Nanobody variants against the addiction module toxin RelE

The target was RelE from Tannerella sp. oral taxon 808: MKKLRFSTKARKDLKRYRNQPERMRRLFAVIDVLLKDERLPEAFKMHGLSGRYTGCLECHVENDFLLIWRDEEENCLYVLRVGTHSELFGS

The starting nanobody was: QVQLQESGGGLVQAGGSLRLSCAASGRTFITYIMGWFRQAPGKEREFVATIILEVGITYYTDSVKGRFTISRDNAKNTVYLQMNSLKPDDTAVYYCAARGLGGGSLSLPSNYPYWGQGTQVTVSS

Folding the sequences together gives this model.
């Protein structure tokens, strides 16, 4: 079981969604799978990122609700961002 | 295996304050969410407050908002419930509970695999 950490931006991202309980539940279910080193189902479209997120992974918790993370030293899952495409890649 | 031990219960007059503590031991690194539930005589165990430990997001049942505060001391694996402006209706056995990230609603007792033995809080008028 991995340790779980959140970036400063990810903590702010999560607080934005705190009053959307079904979205939060789906997000935590995905993170739980990742903490156990289990394979995400194909529907989550897990893939690697490039550019400023080189070395990070992304999946689609919902069609337009994304999770960006990376594996770090000492068996740690480091969540960088959660949010919509616009929030994470727009403007 | 995670063990939870509550403390800080007691008798207090209405309007008073108490601080409950819950010390966690064992395999605590697998519990990402901790919370407080309470059970009054003749009633079902009800949700009071929960905290998502790494991010510090908290949730409260409506009847305690503004009066109760859940917090954590990361260095001691301890969660607290500060209870202010206590009312006779707050009289109950208070239970600490812990769980992982997966699963359903944070307010359902059945979603928590780890429980303390409870501490009595009695609020007199």
């Amino acid at each position: 079981m991995k340790k779980l950490r959140f970036s400063t931006k990810a903590r702010k991202d999560l607080k934005r969604y705190r009053n959307q309980p079904e979205r939060m539940r789906r997000l935590f279910a995905v993170i739980d799978v990742l903490l156990k080193d289990e394979r995400l189902p194909e529907a989550f479209k897990m893939h690697g990122l490039s550019g400023r997120y080189t070395g990070c992974l992304e999946c689609h918790v919902e069609n337009d609700f994304l999770l960006i993370w990376r594996d770090e030293e000492e068996n740690c899952l480091y969540v960088l961002r959660v949010g919509t495409h616009s929030e994470l890649f727009g403007s | 295996q995670v063990q939870l031990q509550e403390s800080g219960g007691g008798l207090v007059q209405a309007g008073g304050s108490l601080r409950l503590s819950c010390a966690a031991s064992g395999r605590t690194f697998i519990t990402y969410i901790m919370g407080w539930f309470r059970q009054a005589p003749g009633k079902e165990r009800e949700f009071v407050a929960t905290i998502i430990l790494e991010v510090g997001i908290t949730y409260y049942t409506d009847s305690v908002k503004g009066r109760f505060t859940i917090s954590r001391d990361n260095a001691k694996n301890t969660v607290y419930l500060q209870m202010n402006s206590l009312k006779p209706d707050d009289t109950a056995v208070y239970y600490c509970a812990a769980r992982g990230l997966g699963g359903g609603s944070l307010s359902l007792p059945s979603n928590y695999p780890y429980w303390g033995q409870g501490t009595q809080v009695t609020v007199s008028s």

All structures and outcomes here were computed predictions, with nothing measured at the bench.

1. The first variant was T31I+E54Q+V55L (numbered sequentially along the chain). In CDR1, T31 had no steady contact. In CDR2, E54 lay against target R5 and F6 and held R11 by a salt bridge and a backbone hydrogen bond, while V55 touched target F6, R11 and L14. Predicted affinity was higher, and this became the baseline. Q54 gave up the salt bridge but hydrogen-bonded to the backbone of target L4, L55 touched target F6 and L14, and I31 made no steady contact. The new bond or the larger hydrophobic side chain may have helped, though neither was tested alone.

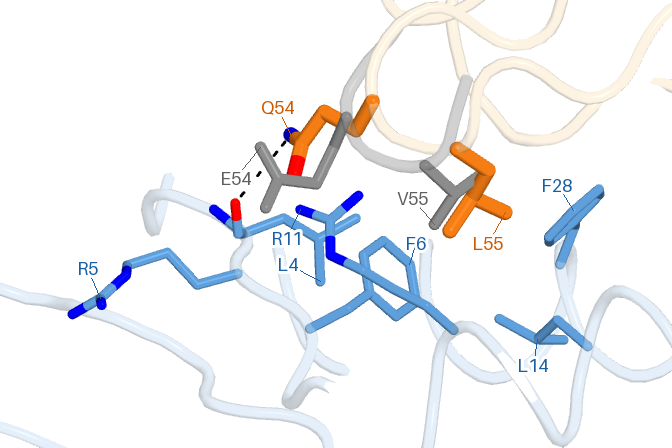
E54Q+V55L near target L4, F6, R11 and L14, with old side chains in gray, new ones in orange and target residues in blue. In every panel, a dashed line is a polar contact in that particular model; the text counts only contacts that most of the models share.

2. T58N changed a CDR2 residue whose backbone hydrogen-bonded to target R18. Predicted binding was about the same, so the baseline kept T58. N58 made the same bond, which presumably depended little on the side chain.

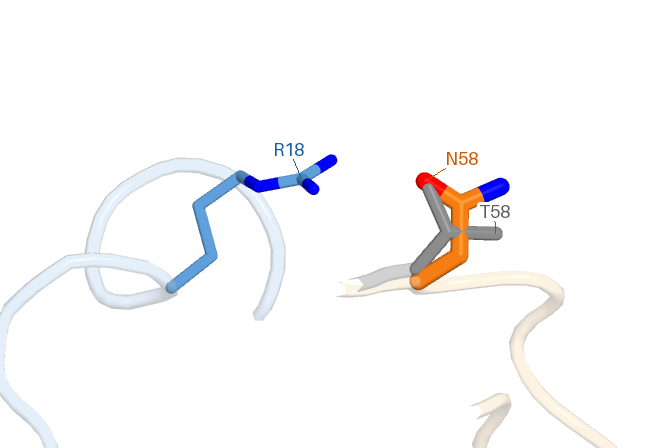
T58N beside target R18.

3. I57M+T58Y+L101Q spanned two loops. I57 had rested on target L14, K15 and R18, T58 had bonded to target R18, and L101 in CDR3 had covered target F28 and I31. Predicted affinity was much lower, and the variant could not be placed reliably. A polar amide facing two hydrophobic helix residues was a plausible cause, but the other changes may have contributed.

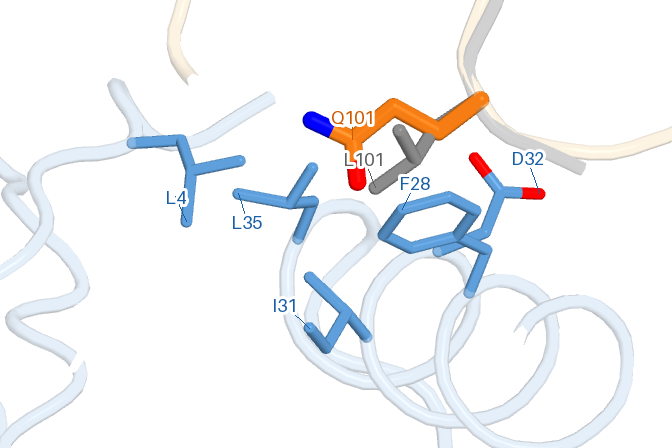
L101Q laid onto the baseline pose, near target F28, I31 and L35.

4. In I30S+Y32G+L55V+S107D, the old Y32 of CDR1 had touched target M1, L4 and L35, and L55 had touched target F6 and L14. I30 and S107 had no steady partners. Predicted binding was far weaker. V55 kept both contacts, but G32 held none, Q54 lost its bond to target L4, and L101 came away from target I31. Removing the ring probably left a hydrophobic patch uncovered.

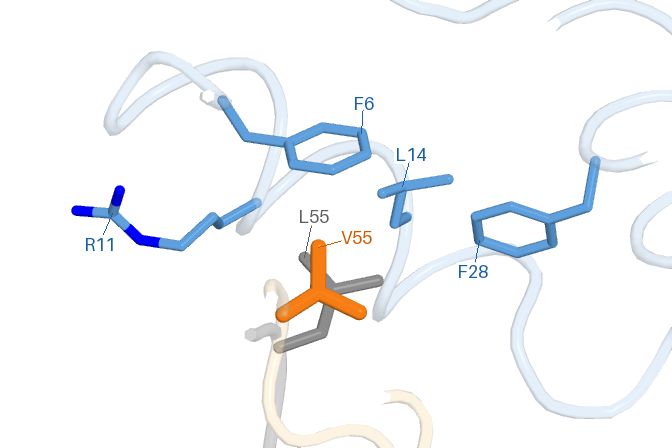
L55V among target F6, R11, L14 and F28.

5. Next came Y32F+Y59S+L101Y+G104Y. Y32 had met target M1, L4 and L35, and Y59 in CDR2 had hydrogen-bonded to the backbone of target R18. L101 had sat on target F28 and I31, while G104 had grazed target R25. The result was much lower predicted affinity, with no dependable pose. Two new tyrosines may have crowded CDR3, and serine was probably too short to replace Y59.

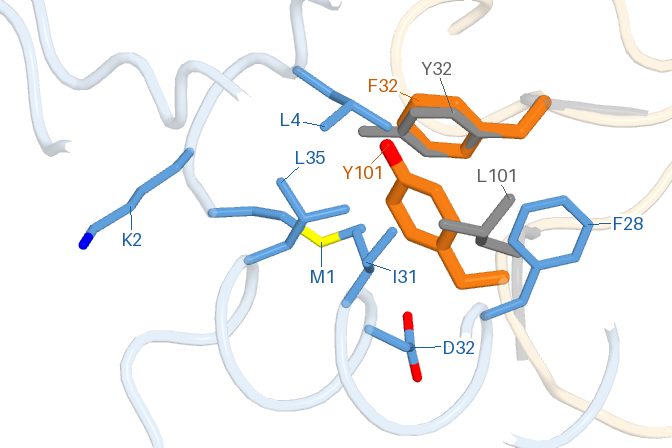
Y32F+L101Y overlaid on the baseline pose, with target M1, L4, F28, I31 and L35.

6. T58R+Y59F+L101Y+G102D replaced both residues that bonded to target R18, the leucine on target F28 and I31, and a glycine that brushed target F28 and D32. Predicted binding was much weaker, and the placement was uncertain. Several causes were plausible: F59 lacked the bonding hydroxyl, Y101 was bulky, and R58 and D102 would have put like charges near target R18 and D32, respectively.

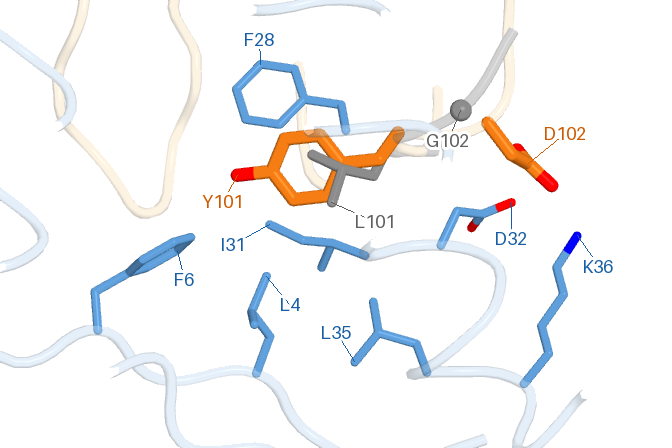
L101Y+G102D laid onto the baseline pose, near target F28, I31, D32 and L35.

7. Y32D+I57T+S105N altered the ring on target M1, L4 and L35, the isoleucine on target L14, K15 and R18, and a CDR3 serine that just reached target R25. Affinity was predicted to be far lower. No reliable complex emerged, but making two packing residues smaller and more polar likely cost hydrophobic burial.

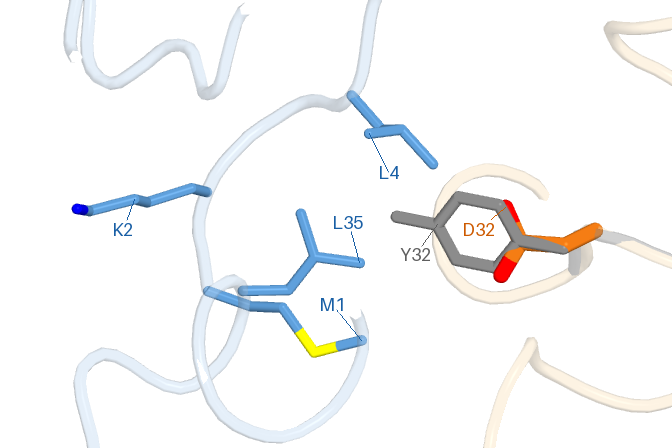
Y32D overlaid on the baseline pose, beside target M1, K2, L4 and L35.

8. L101H alone changed the leucine lying against target F28 and I31. Predicted binding was far weaker, and the nanobody had no convincing placement. This single change showed how sensitive the position was. A flat, polar imidazole apparently could not stand in for an aliphatic side chain on this nonpolar helix face, which also made L101Q and L101Y stronger suspects in the earlier losses.

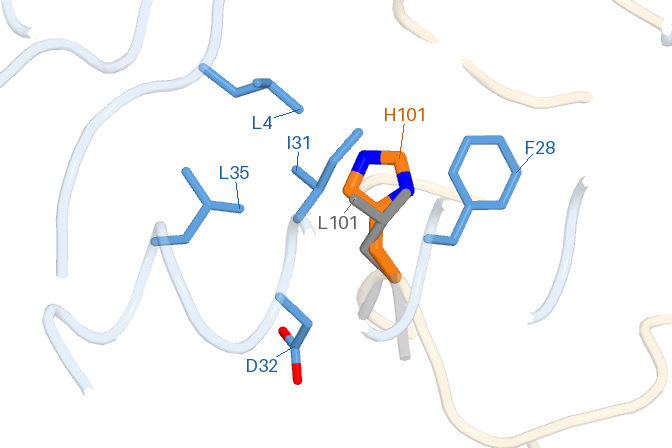
L101H laid onto the baseline pose, near target F28, I31 and L35.

9. Y32F removed only the hydroxyl from the ring touching target M1, L4 and L35. Predicted affinity was essentially unchanged, and the baseline retained tyrosine. F32 kept the same partners, and binder I30 gained contact with target M1. The hydroxyl thus seemed dispensable, so Y32F was unlikely to explain the loss in variant 5 by itself.

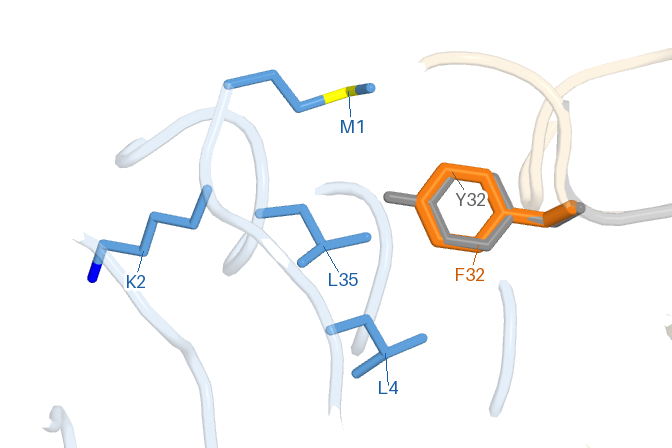
Y32F beside target M1, K2, L4 and L35.

10. L55I+L101V+G104P changed the leucine on target F6 and L14, the leucine on target F28 and I31, and the glycine skimming target R25. This gave much weaker predicted binding. I55 shifted to target L14 and K15, V101 met target F28, D32 and L35 but not I31, and P104 still grazed target R25. Y32 gained a bond to the backbone of target L4, while Q54 lost its backbone bond to target R11. Beta-branched side chains may have fitted poorly, or proline may have constrained CDR3.

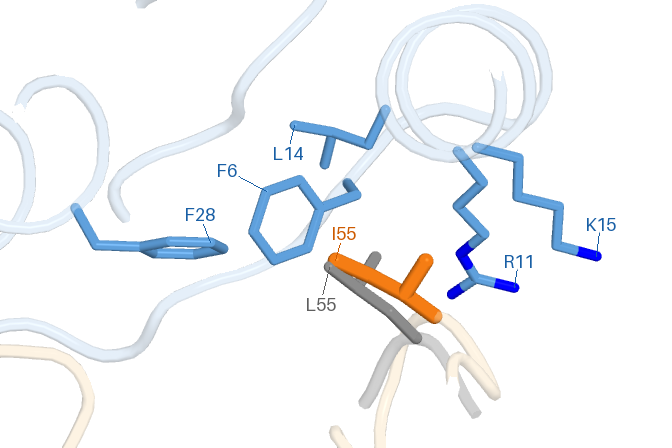
L55I among target F6, R11, L14, K15 and F28.

11. Y32G+L55V+I57L+Y59H involved four contact residues. Y32 had covered target M1, L4 and L35, L55 and I57 had shared target L14 and its surroundings, and Y59 had bonded to target R18. Predicted affinity came out far lower, without a trustworthy pose. The variant shared Y32G+L55V with variant 4, and the missing ring was again a likely contributor.

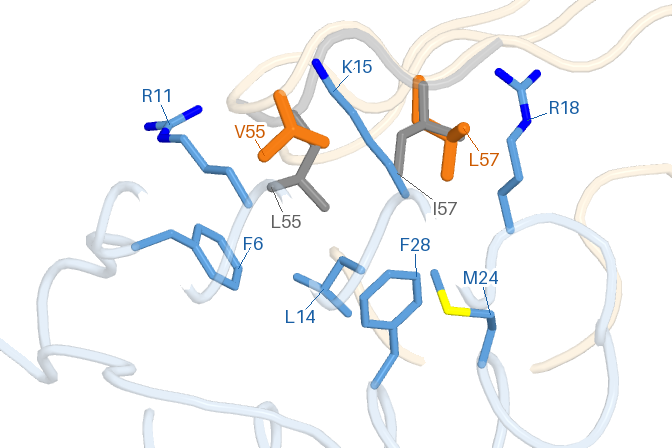
L55V+I57L overlaid on the baseline pose, with target F6, L14, K15 and R18.

12. Before L55I+T58I+Y59K+S105D, L55 had touched target F6 and L14, T58 and Y59 had bonded to target R18, and S105 had brushed target R25. Binding was predicted to be much weaker. The pose was too uncertain for contacts to explain this, although a lysine near the positively charged target R18 could have been unfavorable.

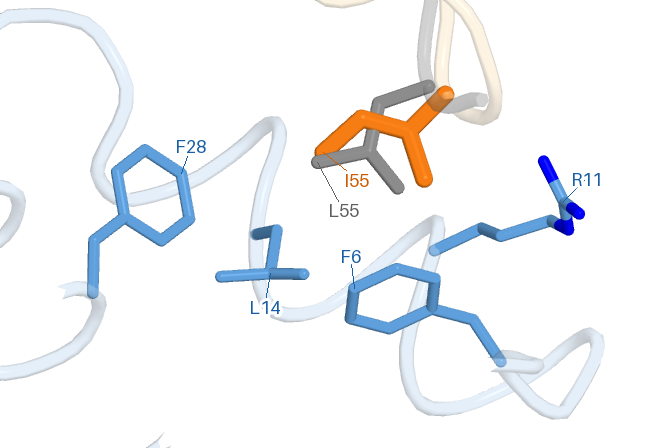
L55I laid onto the baseline pose, near target F6, R11, L14 and F28.

13. G102A added a methyl group to a CDR3 glycine that had only lightly touched target F28 and D32. Predicted affinity was higher, and the change entered the baseline. A102 rested against target D32. The methyl probably filled a small gap, and it may also have steadied a glycine-rich loop.

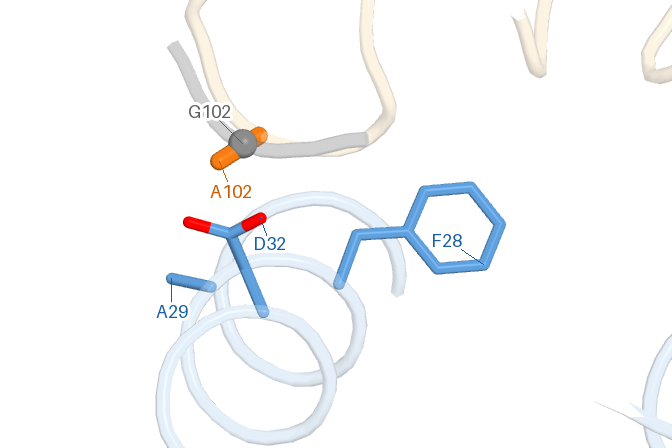
G102A beside target F28, A29 and D32.

14. Y32T+L55I+A102T was made on the new baseline, where Y32 touched target L4 and L35, L55 touched target F6, R11, L14 and F28, and A102 touched target D32. Predicted binding was far weaker. I55 kept all those partners and T102 added target A29, but T32 had no steady contact and Q54 lost its bond to target L4. The contacts pointed toward the missing ring, although the change was not isolated.

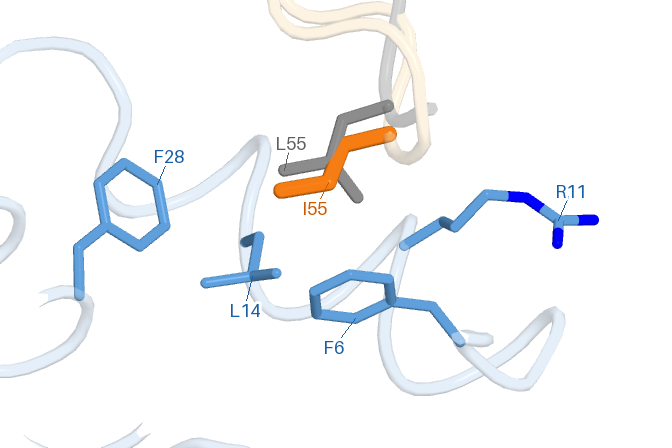
L55I among target F6, R11, L14 and F28.

15. Y32H+S110G+N111E+P113A changed the ring on target L4 and L35, along with three CDR3 residues that had no steady target contact. Predicted binding was stronger, and all four changes were carried forward. H32 touched only target L4, the new CDR3 residues still had no steady partners, and Q54 lost its bond to target L4, so that bond appeared nonessential. The contacts did not explain the gain, and an effect on CDR3 shape or charge remained a guess.

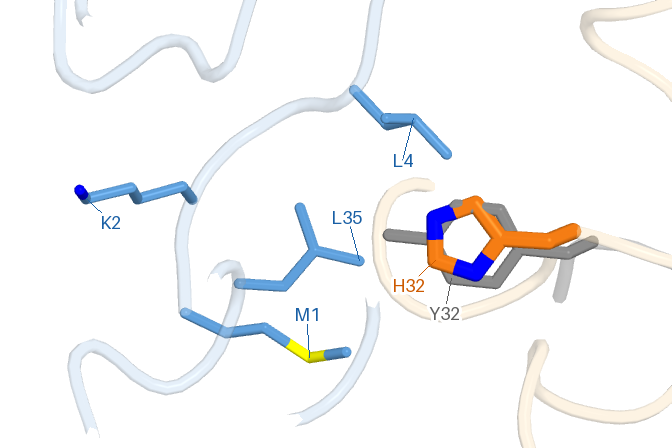
Y32H beside target M1, K2, L4 and L35.

16. In F29P+L55F+L101A+G103A, the old F29 and G103 had grazed target M1 and R25, respectively. L55 had nestled among target F6, R11, L14 and F28, and L101 had covered target F28 and I31. Predicted affinity was much lower, and no reliable pose was found. Alanine was probably too small to replace L101, while phenylalanine may have overfilled the space around position 55.

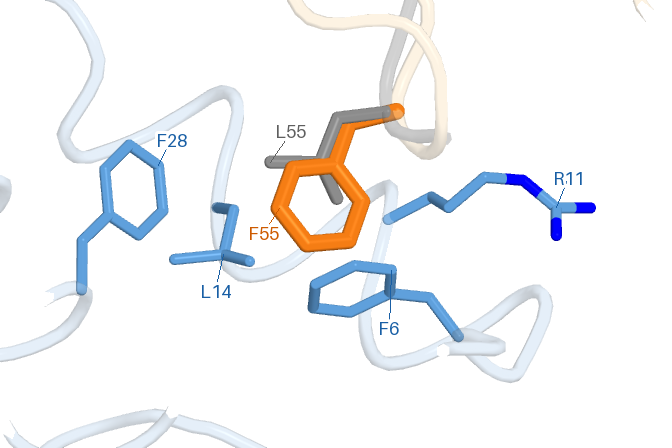
L55F overlaid on the baseline pose, with target F6, R11, L14 and F28.

The best design was variant 15, carrying T31I+Y32H+E54Q+V55L+G102A+S110G+N111E+P113A. Its interface was modelled with confidence, and its predicted binding was far stronger than that of the starting nanobody.

Its sequence was: QVQLQESGGGLVQAGGSLRLSCAASGRTFIIHIMGWFRQAPGKEREFVATIILQLGITYYTDSVKGRFTISRDNAKNTVYLQMNSLKPDDTAVYYCAARGLAGGSLSLPGEYAYWGQGTQVTVSS

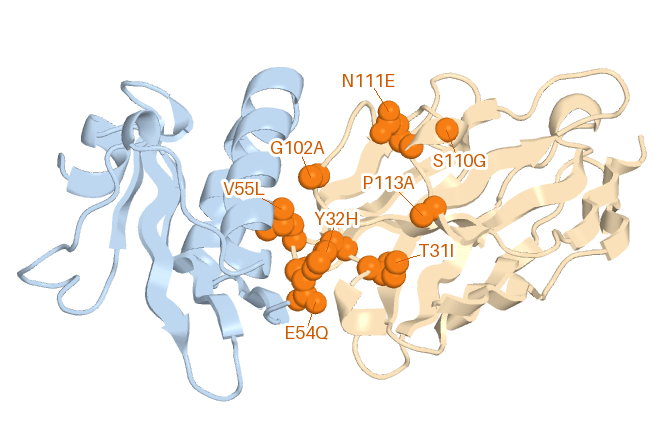
The whole final complex, with the target in pale blue, the binder in pale orange and side chains that differ from the start as orange spheres.

Overall, the predictions favored closely fitting aliphatic side chains on the target's hydrophobic surface: binder L101 on target F28 and I31, L55 among target F6, L14 and F28, and I57 along target L14, K15 and R18. Of these, only L101 was tested alone, and every variant that replaced it fared far worse. Binder I52 also touched target F28 but was never varied.

Around that core, the predictions favored alanine over glycine at binder position 102 and a ring at 32 against target L4, whether tyrosine, phenylalanine or histidine. A neutral glutamine was accommodated at 54. Binder Y59 and the backbone at 58 held target R18, with either threonine or asparagine serving at 58.

The predictions argued against replacing L101 or removing the ring at 32. More tentatively, since these came only in combinations, they also disfavored replacing L55, I57 or Y59 and putting bulky or acidic residues at binder positions 102 to 105.